# Designing a nanobody against a LysR family regulator

The target is a LysR family transcriptional regulator from Gammaproteobacteria, possibly just one domain of it.

Target sequence: MKLHQLQALVASADSGSIRGAARQMELSQAAVTRALRELEQEQELPLLIRTPAGLGFTPYGKMLLAHARLVLNQLEQANMEMAGLRGLAEDQVKVAITPWLMLTVLPPAVMAFRKKMPKVKLE

The binder is a nanobody with this starting sequence: QVQLQESGGGLVQAGGSLRLSCAVSGSISDIRTGGWYRQAPGKQREFVASIFSPRFKEYRDSVKGRFTISRDNAKNTVYLQMNSLKPEDTAVYYCNAQVYLDDPNGDEYDYWGQGTQVTVSS

Computed backbone of the complex, before any changes:
């Protein structure tokens, strides 16, 4: 199973329709439909229920949907943590230009203060 | 437009066999789920069998072991092999299908055939 298929499944559940999922994902309805058909064919289980009242899910679809939400949430969390680490690396570089001035005039107490704030480093 | 055409019904003696066919035609890319329902006079329509894939088939308990559902994707056809037929199997048999349409915006609801009569004499 592929990530875009799980995304299509979750978007369809959240919006209640293929059209709504397509809007949310900024994809065509054909692309969302194809992702869901491929997912059903790969799993060999019916996942969706289509009625005039709207889009529903089989017990197999509900189980997979629960896992799909967990996978997507974990991926989002990983992306947020990686973005945080890039921010820390940038902060370390931005402090580099001022340390020569700080080292020439700063008392030992200021150096101890920097030790307690490890996100800020000197060149 | 999607059309379902049943064939293979008729009169058979108890213990005999029949094979029903349901040809699905129209602007479809594939059959999603094929199935059979039946209705005897004065009774409600009841589920008989369905097939989503070779590994996912469902049967009414009273026909398990006697009826076999299958599909031929190349011909867009669903089959019901009915063996060891009993007088209580007498009914009009309706094909039902859910399909994947060529038009992704089309209605992918259930489609029904006109029905074929199966009569099992004692």
């Amino acid at each position: 199973m592929k990530l875009h298929q799980l995304q299509a499944l979750v978007a369809s559940a959240d919006s209640g329709s293929i059209r709504g999922a397509a809007r949310q994902m900024e994809l065509s309805q054909a692309a969302v439909t194809r992702a869901l058909r491929e997912l059903e064919q790969e799993q060999e289980l019916p996942l969706l229920i289509r009625t005039p009242a709207g889009l529903g899910f089989t017990p197999y679809g509900k189980m997979l949907l629960a896992h799909a939400r967990l996978v997507l949430n974990q991926l989002e969390q990983a992306n947020m943590e990686m973005a945080g680490l890039r921010g820390l690396a940038e902060d370390q570089v931005k402090v580099a230009i001022t340390p020569w001035l700080m080292l020439t005039v700063l008392p030992p107490a200021v150096m101890a203060f920097r030790k307690k704030m490890p996100k800020v480093k000197l060149e | 437009q999607v059309q379902l055409q049943e064939s293979g019904g008729g009169l058979v003696q108890a213990g005999g066999s029949l094979r029903l066919s349901c040809a699905v035609s129209g602007s479809i890319s594939d059959i999603r789920t094929g199935g059979w329902y039946r209705q005897a006079p004065g009774k409600q329509r009841e589920f008989v069998a369905s097939i989503f894939s070779p590994r996912f088939k469902e049967y009414r308990d009273s026909v398990k072991g006697r009826f076999t559902i299958s599909r031929d994707n190349a011909k867009n056809t669903v089959y019901l092999q009915m063996n060891s037929l009993k007088p209580e199997d007498t009914a009009v048999y309706y094909c039902n299908a859910q399909v994947y349409l060529d038009d992704p915006n089309g209605d992918e609801y259930d489609y029904w055939g006109q029905g074929t009569q199966v009569t099992v004499s004692s």

Numbering runs sequentially along each chain, not by an antibody scheme. The target site spans helical residues (Gln29, Ala30, Thr33, Arg37, Glu40, Tyr60), a loop (Glu44 to Leu47) and a strand (Leu48 to Arg50). The binder's CDR1 meets Arg37, Glu40 and Leu48, CDR2 covers the loop, and CDR3 reaches from Ala30 to Arg50 and beyond.

All structures and binding outcomes here are computed, not measured. Every swap is made in the binder and compared with the template, the best design so far.

## Design 1

What does Phe56→Pro do to binding?

It greatly weakens predicted binding. In the template, this CDR2 ring rests against the target's Leu45, Pro46 and Tyr60, whereas the variant cannot be placed reliably. Proline probably covers too little of this hydrophobic patch, and may also distort the loop.

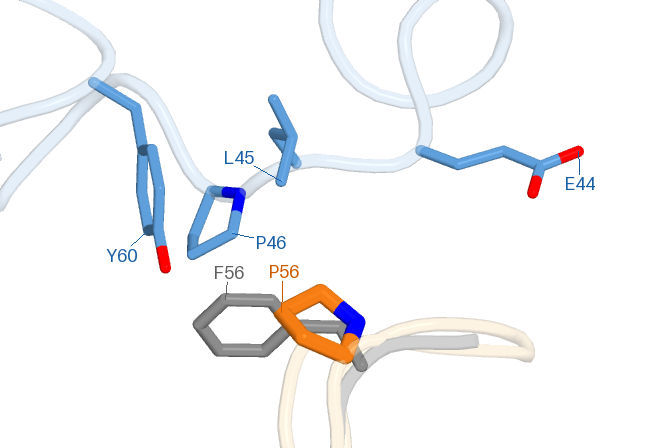
Phe56→Pro beside target Leu45, Pro46 and Tyr60, with the old side chain gray, the new one orange and target residues blue. Each close-up shows one of several predicted models, with close polar atoms joined by dashes; the discussion ignores those that don't recur across predictions.

## Design 2

Is Phe56→Tyr deleterious to binding?

No, it is predicted to be about neutral. Tyrosine covers the same three target residues, suggesting that the patch suits a ring with or without a hydroxyl. Elsewhere, binder Arg55 gains a salt bridge to target Glu44, while binder Glu108 loses one to target Arg37. The template stays.

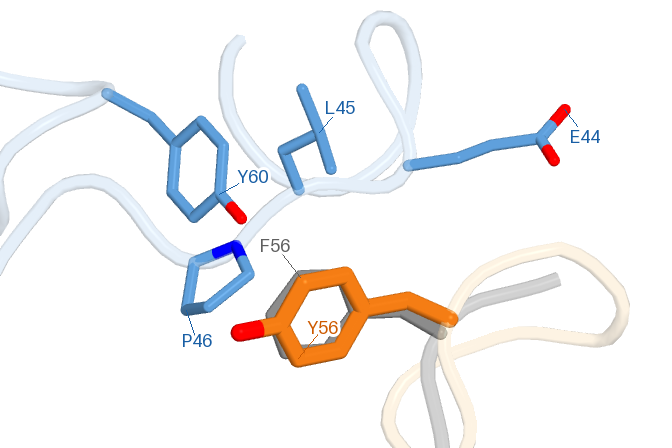
Phe56→Tyr with target Glu44, Leu45, Pro46 and Tyr60.

## Design 3

Is binding impaired by Arg32→Tyr?

Yes, severely, in the prediction. Arg32 in CDR1 forms a salt bridge with target Glu40 and a hydrogen bond to the backbone of target Leu48. With tyrosine, no dependable binding arrangement emerges. An uncharged ring presumably cannot replace a long, positive side chain that serves both partners.

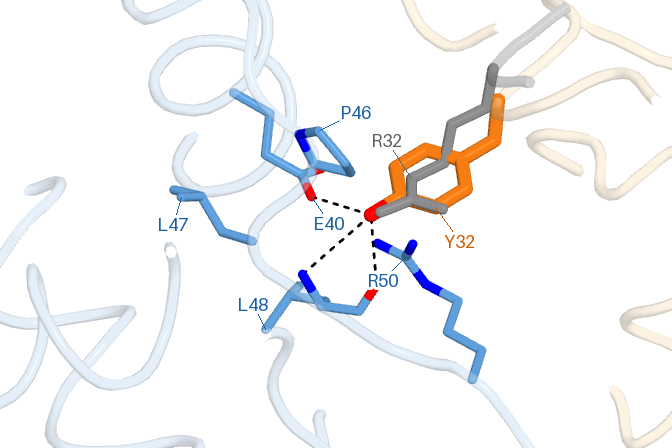
Arg32→Tyr near target Glu40, Leu48 and Arg50.

## Design 4

Would Phe52→Ile + Asn105→Leu + Tyr109→Trp hurt the binder's grip?

Yes, the modelled grip is far weaker. Phe52 in CDR2 lies against the target's Glu40, Glu44, Leu45 and Pro46. In CDR3, Asn105 grazes target Gln29, and Tyr109 rests on target Arg50, Thr51 and Pro52. The variant's position is uncertain. Losing the broad Phe52 ring is a plausible cause, but the swaps cannot be separated.

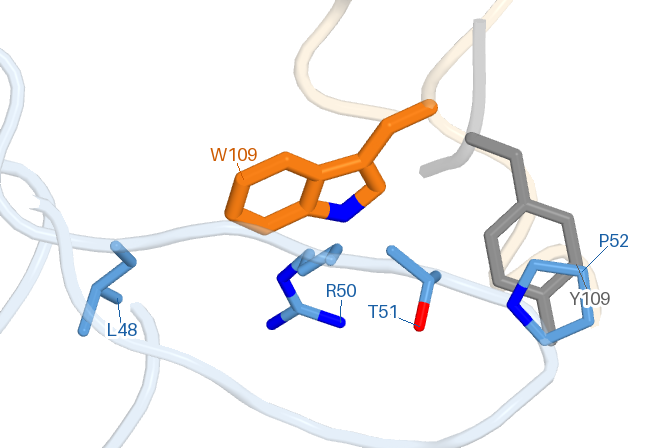
Tyr109→Trp, laid onto the template's pose, with target Leu48, Arg50, Thr51 and Pro52.

## Design 5

Does Phe56→Tyr + Asn105→Val + Glu108→Trp favour or disfavour binding?

It favours predicted binding, and this design becomes the template. Tyr56 keeps the old ring's contacts, and Val105 lightly brushes target Gln29, Ala30 and Thr33. Position 108 in CDR3 gives up salt bridges to target Arg37 and Arg50, instead packing against Leu48 and hydrogen-bonding to Arg50 through its backbone.

Binder Asp107 now pairs with target Arg50, and binder Arg55 with target Glu44. Meanwhile, the binder loses hydrogen bonds from Tyr100 to Glu40 and Leu101 to Arg37, along with Pro104's packing on Ala30. Since Tyr56 alone is neutral, the gain probably involves the CDR3 swaps, perhaps through hydrophobic cover of the strand, though neither is tested alone.

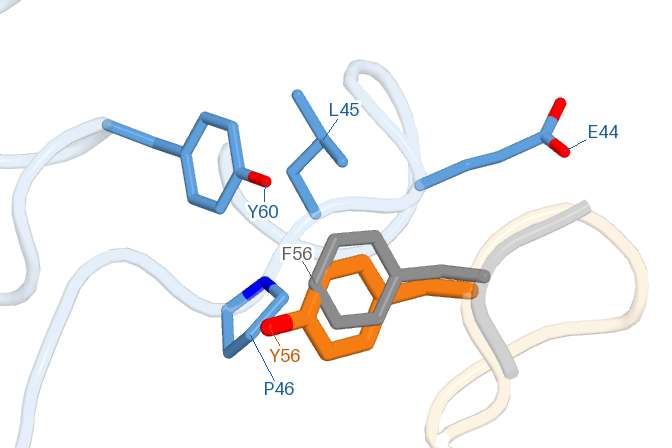
Phe56→Tyr, one of this design's swaps, with target Leu45, Pro46 and Tyr60.

## Design 6

Does Ser53→Asp weaken the interaction?

Yes, the computed interaction weakens. Ser53 in CDR2 sits against target Glu44 and hydrogen-bonds to its backbone, while aspartate makes only glancing contact. The lost bond is a likely cause, possibly compounded by two negative charges lying close together.

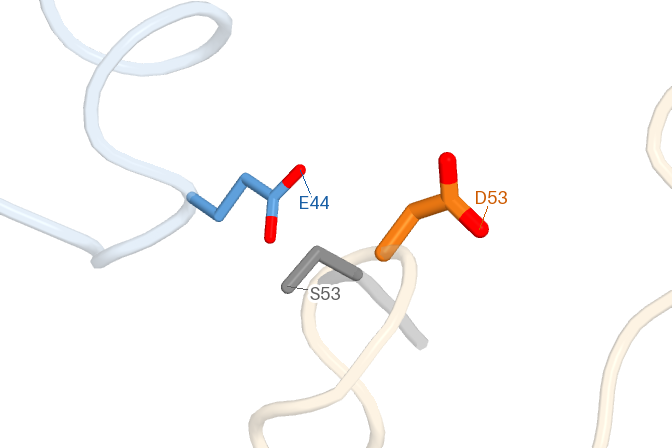
Ser53→Asp beside target Glu44.

## Design 7

What does Ser53→Gln + Arg55→Asn do to binding?

It weakens predicted binding. Gln53 lacks serine's backbone hydrogen bond and only skims target Gln41 and Glu44. Asn55, also in CDR2, loses arginine's packing and salt bridge with Glu44. A new hydrogen bond from binder Tyr56 to target Tyr60 evidently does not compensate. Either swap could contribute, though both replacements of Ser53 are consistent with a need for its small hydroxyl side chain.

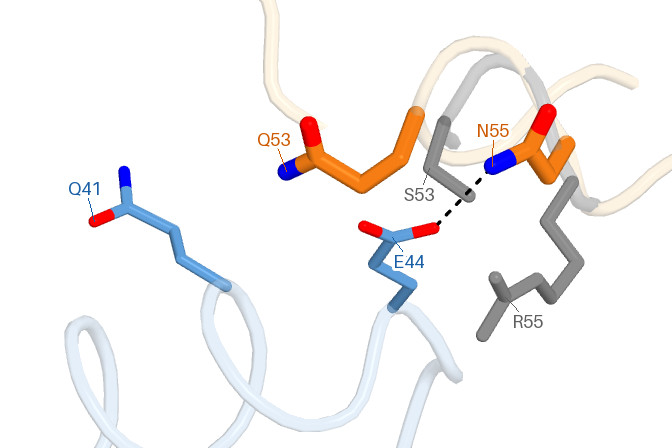
Ser53→Gln + Arg55→Asn with target Gln41 and Glu44.

## Design 8

Is Tyr56→His + Trp108→Glu deleterious to binding?

Yes, it is predicted to be strongly deleterious. His56 still meets the target's Leu45, Pro46 and Tyr60, but Glu108 loses tryptophan's hold on Leu48 and Arg50 without recovering its original salt bridges. Some starting contacts return, including binder Tyr100's hydrogen bond to target Glu40. The contacts point toward position 108, although the smaller, more polar histidine may also be costly.

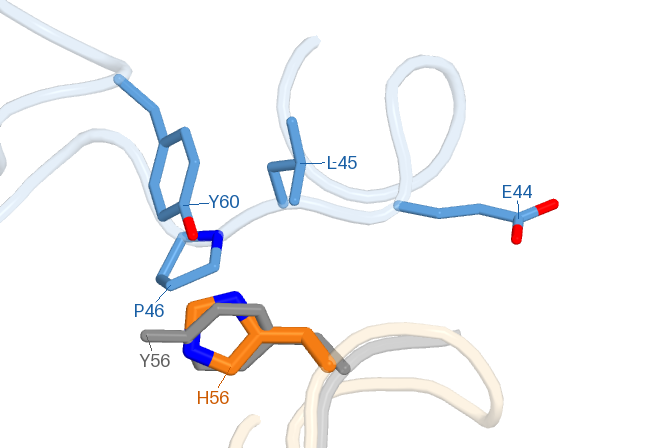
Tyr56→His with target Glu44, Leu45, Pro46 and Tyr60.

## Design 9

Is binding impaired by Asp30→Gly?

Not at all; predicted binding is enhanced, and this design becomes the template. Asp30 in CDR1 hydrogen-bonds to target Gln41, whereas glycine merely brushes Arg37. However, two backbone hydrogen bonds appear, from binder Ser29 to target Arg37 and from binder Val105 to target Thr33. Removing the side chain may let the binder settle more closely against this helix.

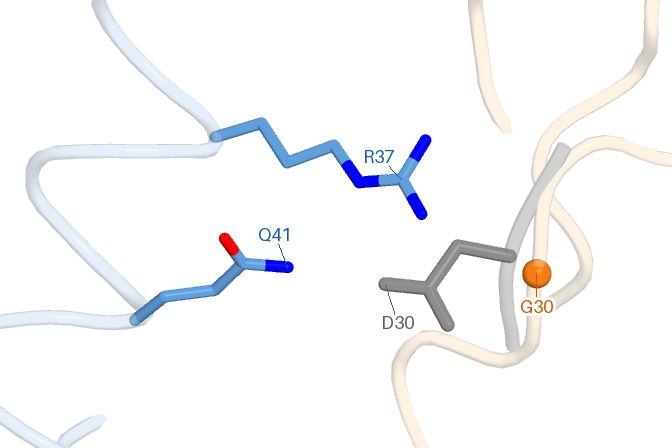
Asp30→Gly near target Arg37 and Gln41.

## Design 10

Would Phe52→Trp + Tyr100→Ser + Trp108→Lys hurt the binder's grip?

Yes, the expected grip is much weaker. Trp52 keeps phenylalanine's partners, but Ser100 in CDR3 loses tyrosine's packing on target Arg37, and Lys108 loses tryptophan's on Leu48 and Arg50. The binder shifts, gaining hydrogen bonds to target Arg50 and Thr33 but breaking those from its Ser29 to Arg37 and its Ser53 to Glu44. The loss of two aromatic supports may explain this, though no swap is isolated.

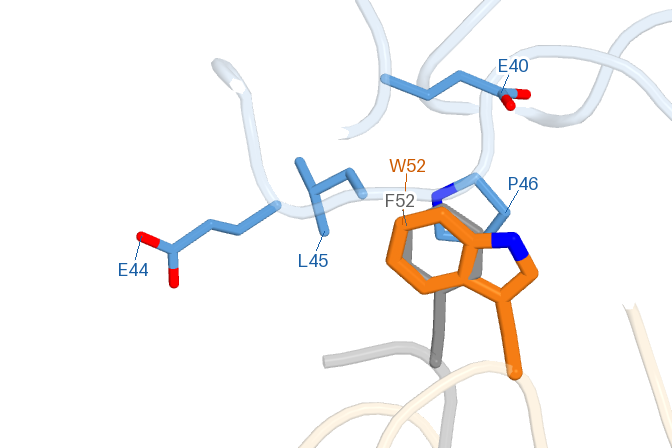
Phe52→Trp with target Glu40, Glu44, Leu45 and Pro46.

## Design 11

Does Gly30→Tyr + Tyr100→Glu favour or disfavour binding?

It strongly disfavours predicted binding. Where glycine hardly touches the target, Tyr30 packs against Arg37 and Gln41 and hydrogen-bonds to the latter. Glu100 keeps contact with target Arg37, adding a salt bridge to it and packing on Thr33.

These gains do not explain the result. One clue is that both backbone hydrogen bonds from Design 9 disappear, although binder Gly106 gains one to target Thr33. Bulk at position 30 may disturb the fit, or position 100 may need its ring.

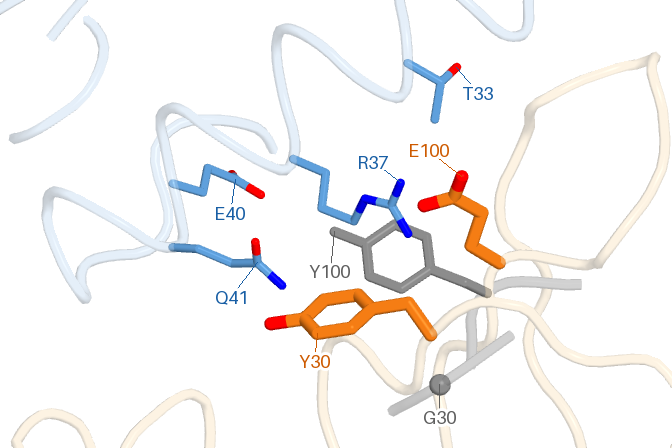
Gly30→Tyr + Tyr100→Glu with target Thr33, Arg37, Glu40 and Gln41.

## Design 12

Does Arg32→Phe + Tyr100→Asp weaken the interaction?

Yes, the modelled interaction weakens drastically, and the binder has no trustworthy placement. Phenylalanine cannot make arginine's polar links to target Glu40 and Leu48, and aspartate removes the ring lying on target Arg37. Design 3 suggests that losing Arg32 could be enough.

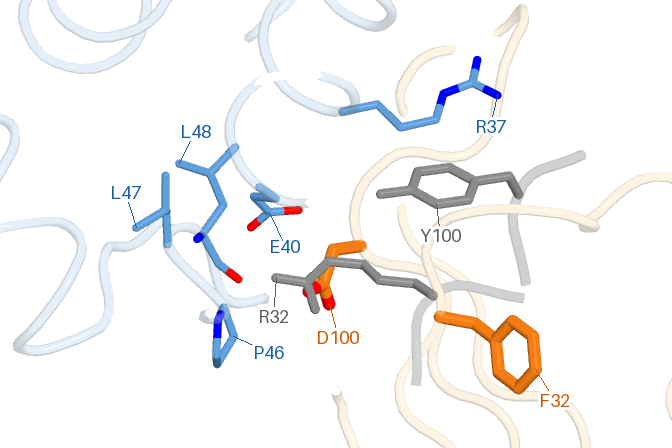
Arg32→Phe + Tyr100→Asp near target Arg37, Glu40 and Leu48.

## Design 13

What does Arg32→Ser + Tyr100→Trp + Asp107→Ser do to binding?

It sharply weakens predicted binding, leaving the arrangement unresolved. The serines remove the charges that pair binder Arg32 with target Glu40 and binder Asp107 with target Arg50, while tryptophan enlarges the ring beside target Arg37. Losing Arg32 is again the likely problem, so this says little about Trp100 or Ser107 individually.

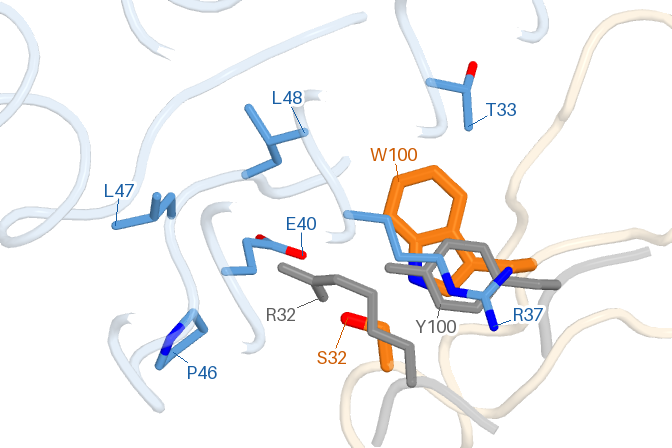
Arg32→Ser + Tyr100→Trp near target Thr33, Arg37, Glu40 and Leu48.

## Design 14

Is Arg55→Ile + Asp110→Ala deleterious to binding?

No, it is predicted to be advantageous, and this design becomes the template. Ile55 gives up the salt bridge to target Glu44 but still packs against it, unlike Asn55 in Design 7. Packing may therefore matter more than charge here. Position 110 in CDR3 has no lasting target contact before or after. The contacts do not explain the gain, which could come from either swap.

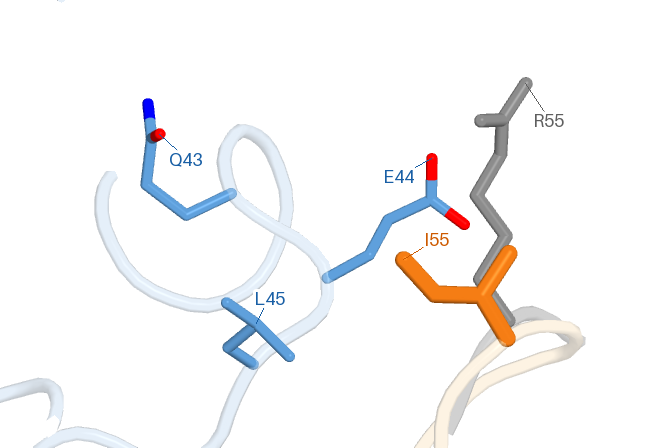
Arg55→Ile with target Gln43, Glu44 and Leu45.

## Design 15

Is binding impaired by Phe52→Tyr + Tyr56→Phe?

Yes, predicted binding is heavily impaired. Phe56 keeps the target's Leu45, Pro46 and Tyr60. Tyr52 keeps Glu44, Leu45 and Pro46 but loses target Glu40. Because the two rings are interchangeable at position 56 in Design 2, suspicion falls on Tyr52, whose hydroxyl may fit poorly near Glu40. That inference rests on an earlier template.

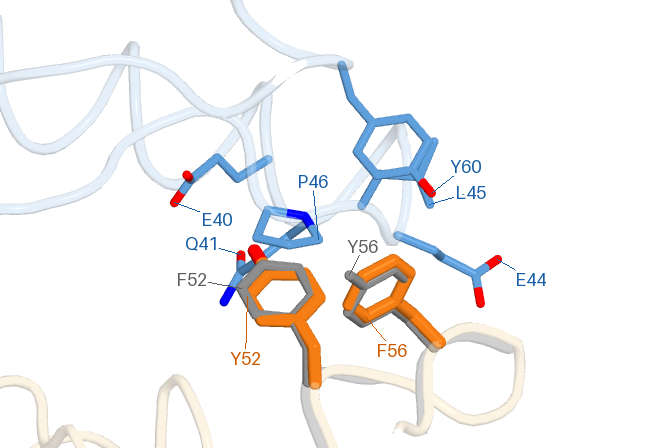
Phe52→Tyr + Tyr56→Phe with target Glu40, Glu44, Leu45, Pro46 and Tyr60.

## The resulting binder

Design 14 is the best overall, with a confidently modelled interface and far better predicted binding than the start. It carries Asp30→Gly + Arg55→Ile + Phe56→Tyr + Asn105→Val + Glu108→Trp + Asp110→Ala.

Final sequence: QVQLQESGGGLVQAGGSLRLSCAVSGSISGIRTGGWYRQAPGKQREFVASIFSPIYKEYRDSVKGRFTISRDNAKNTVYLQMNSLKPEDTAVYYCNAQVYLDDPVGDWYAYWGQGTQVTVSS

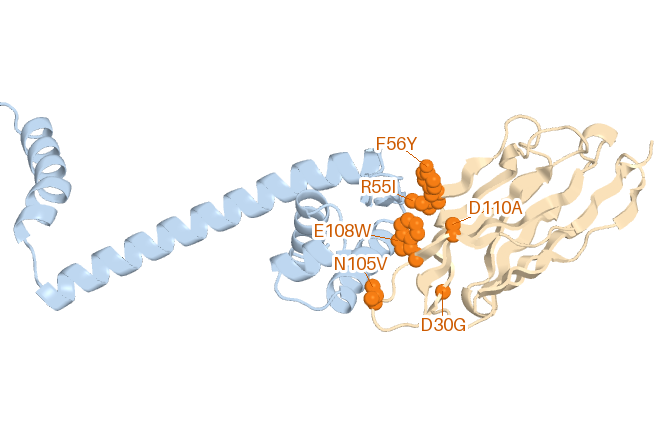
The final complex, with the target pale blue, the binder pale orange and side chains that differ from the start as orange spheres.

## What this target wants

In CDR1, the predictions favour Arg32, which links target Glu40 and the Leu48 backbone; every design replacing it loses a reliable placement. They also favour glycine at 30, with Ser29 hydrogen-bonding to target Arg37.

In CDR2, they favour Phe52 against target Glu40 and the loop, Ser53 bonding to the Glu44 backbone, and phenylalanine or tyrosine at 56 over Leu45, Pro46 and Tyr60. Position 55 can pack on Glu44 without a charge.

In CDR3, they favour Tyr100 on target Arg37, Val105 by Gln29 and Thr33, Asp107 paired with Arg50, and Trp108 across Leu48, Ile49 and Arg50. These preferences, like that for Phe52, come from combined swaps and are less certain.

The predictions argue against proline at binder position 56, aspartate at 53 and, more tentatively, bulk at 30 or charged replacements for the rings at 100 and 108. Extra salt bridges do not by themselves promise stronger predicted binding to this target.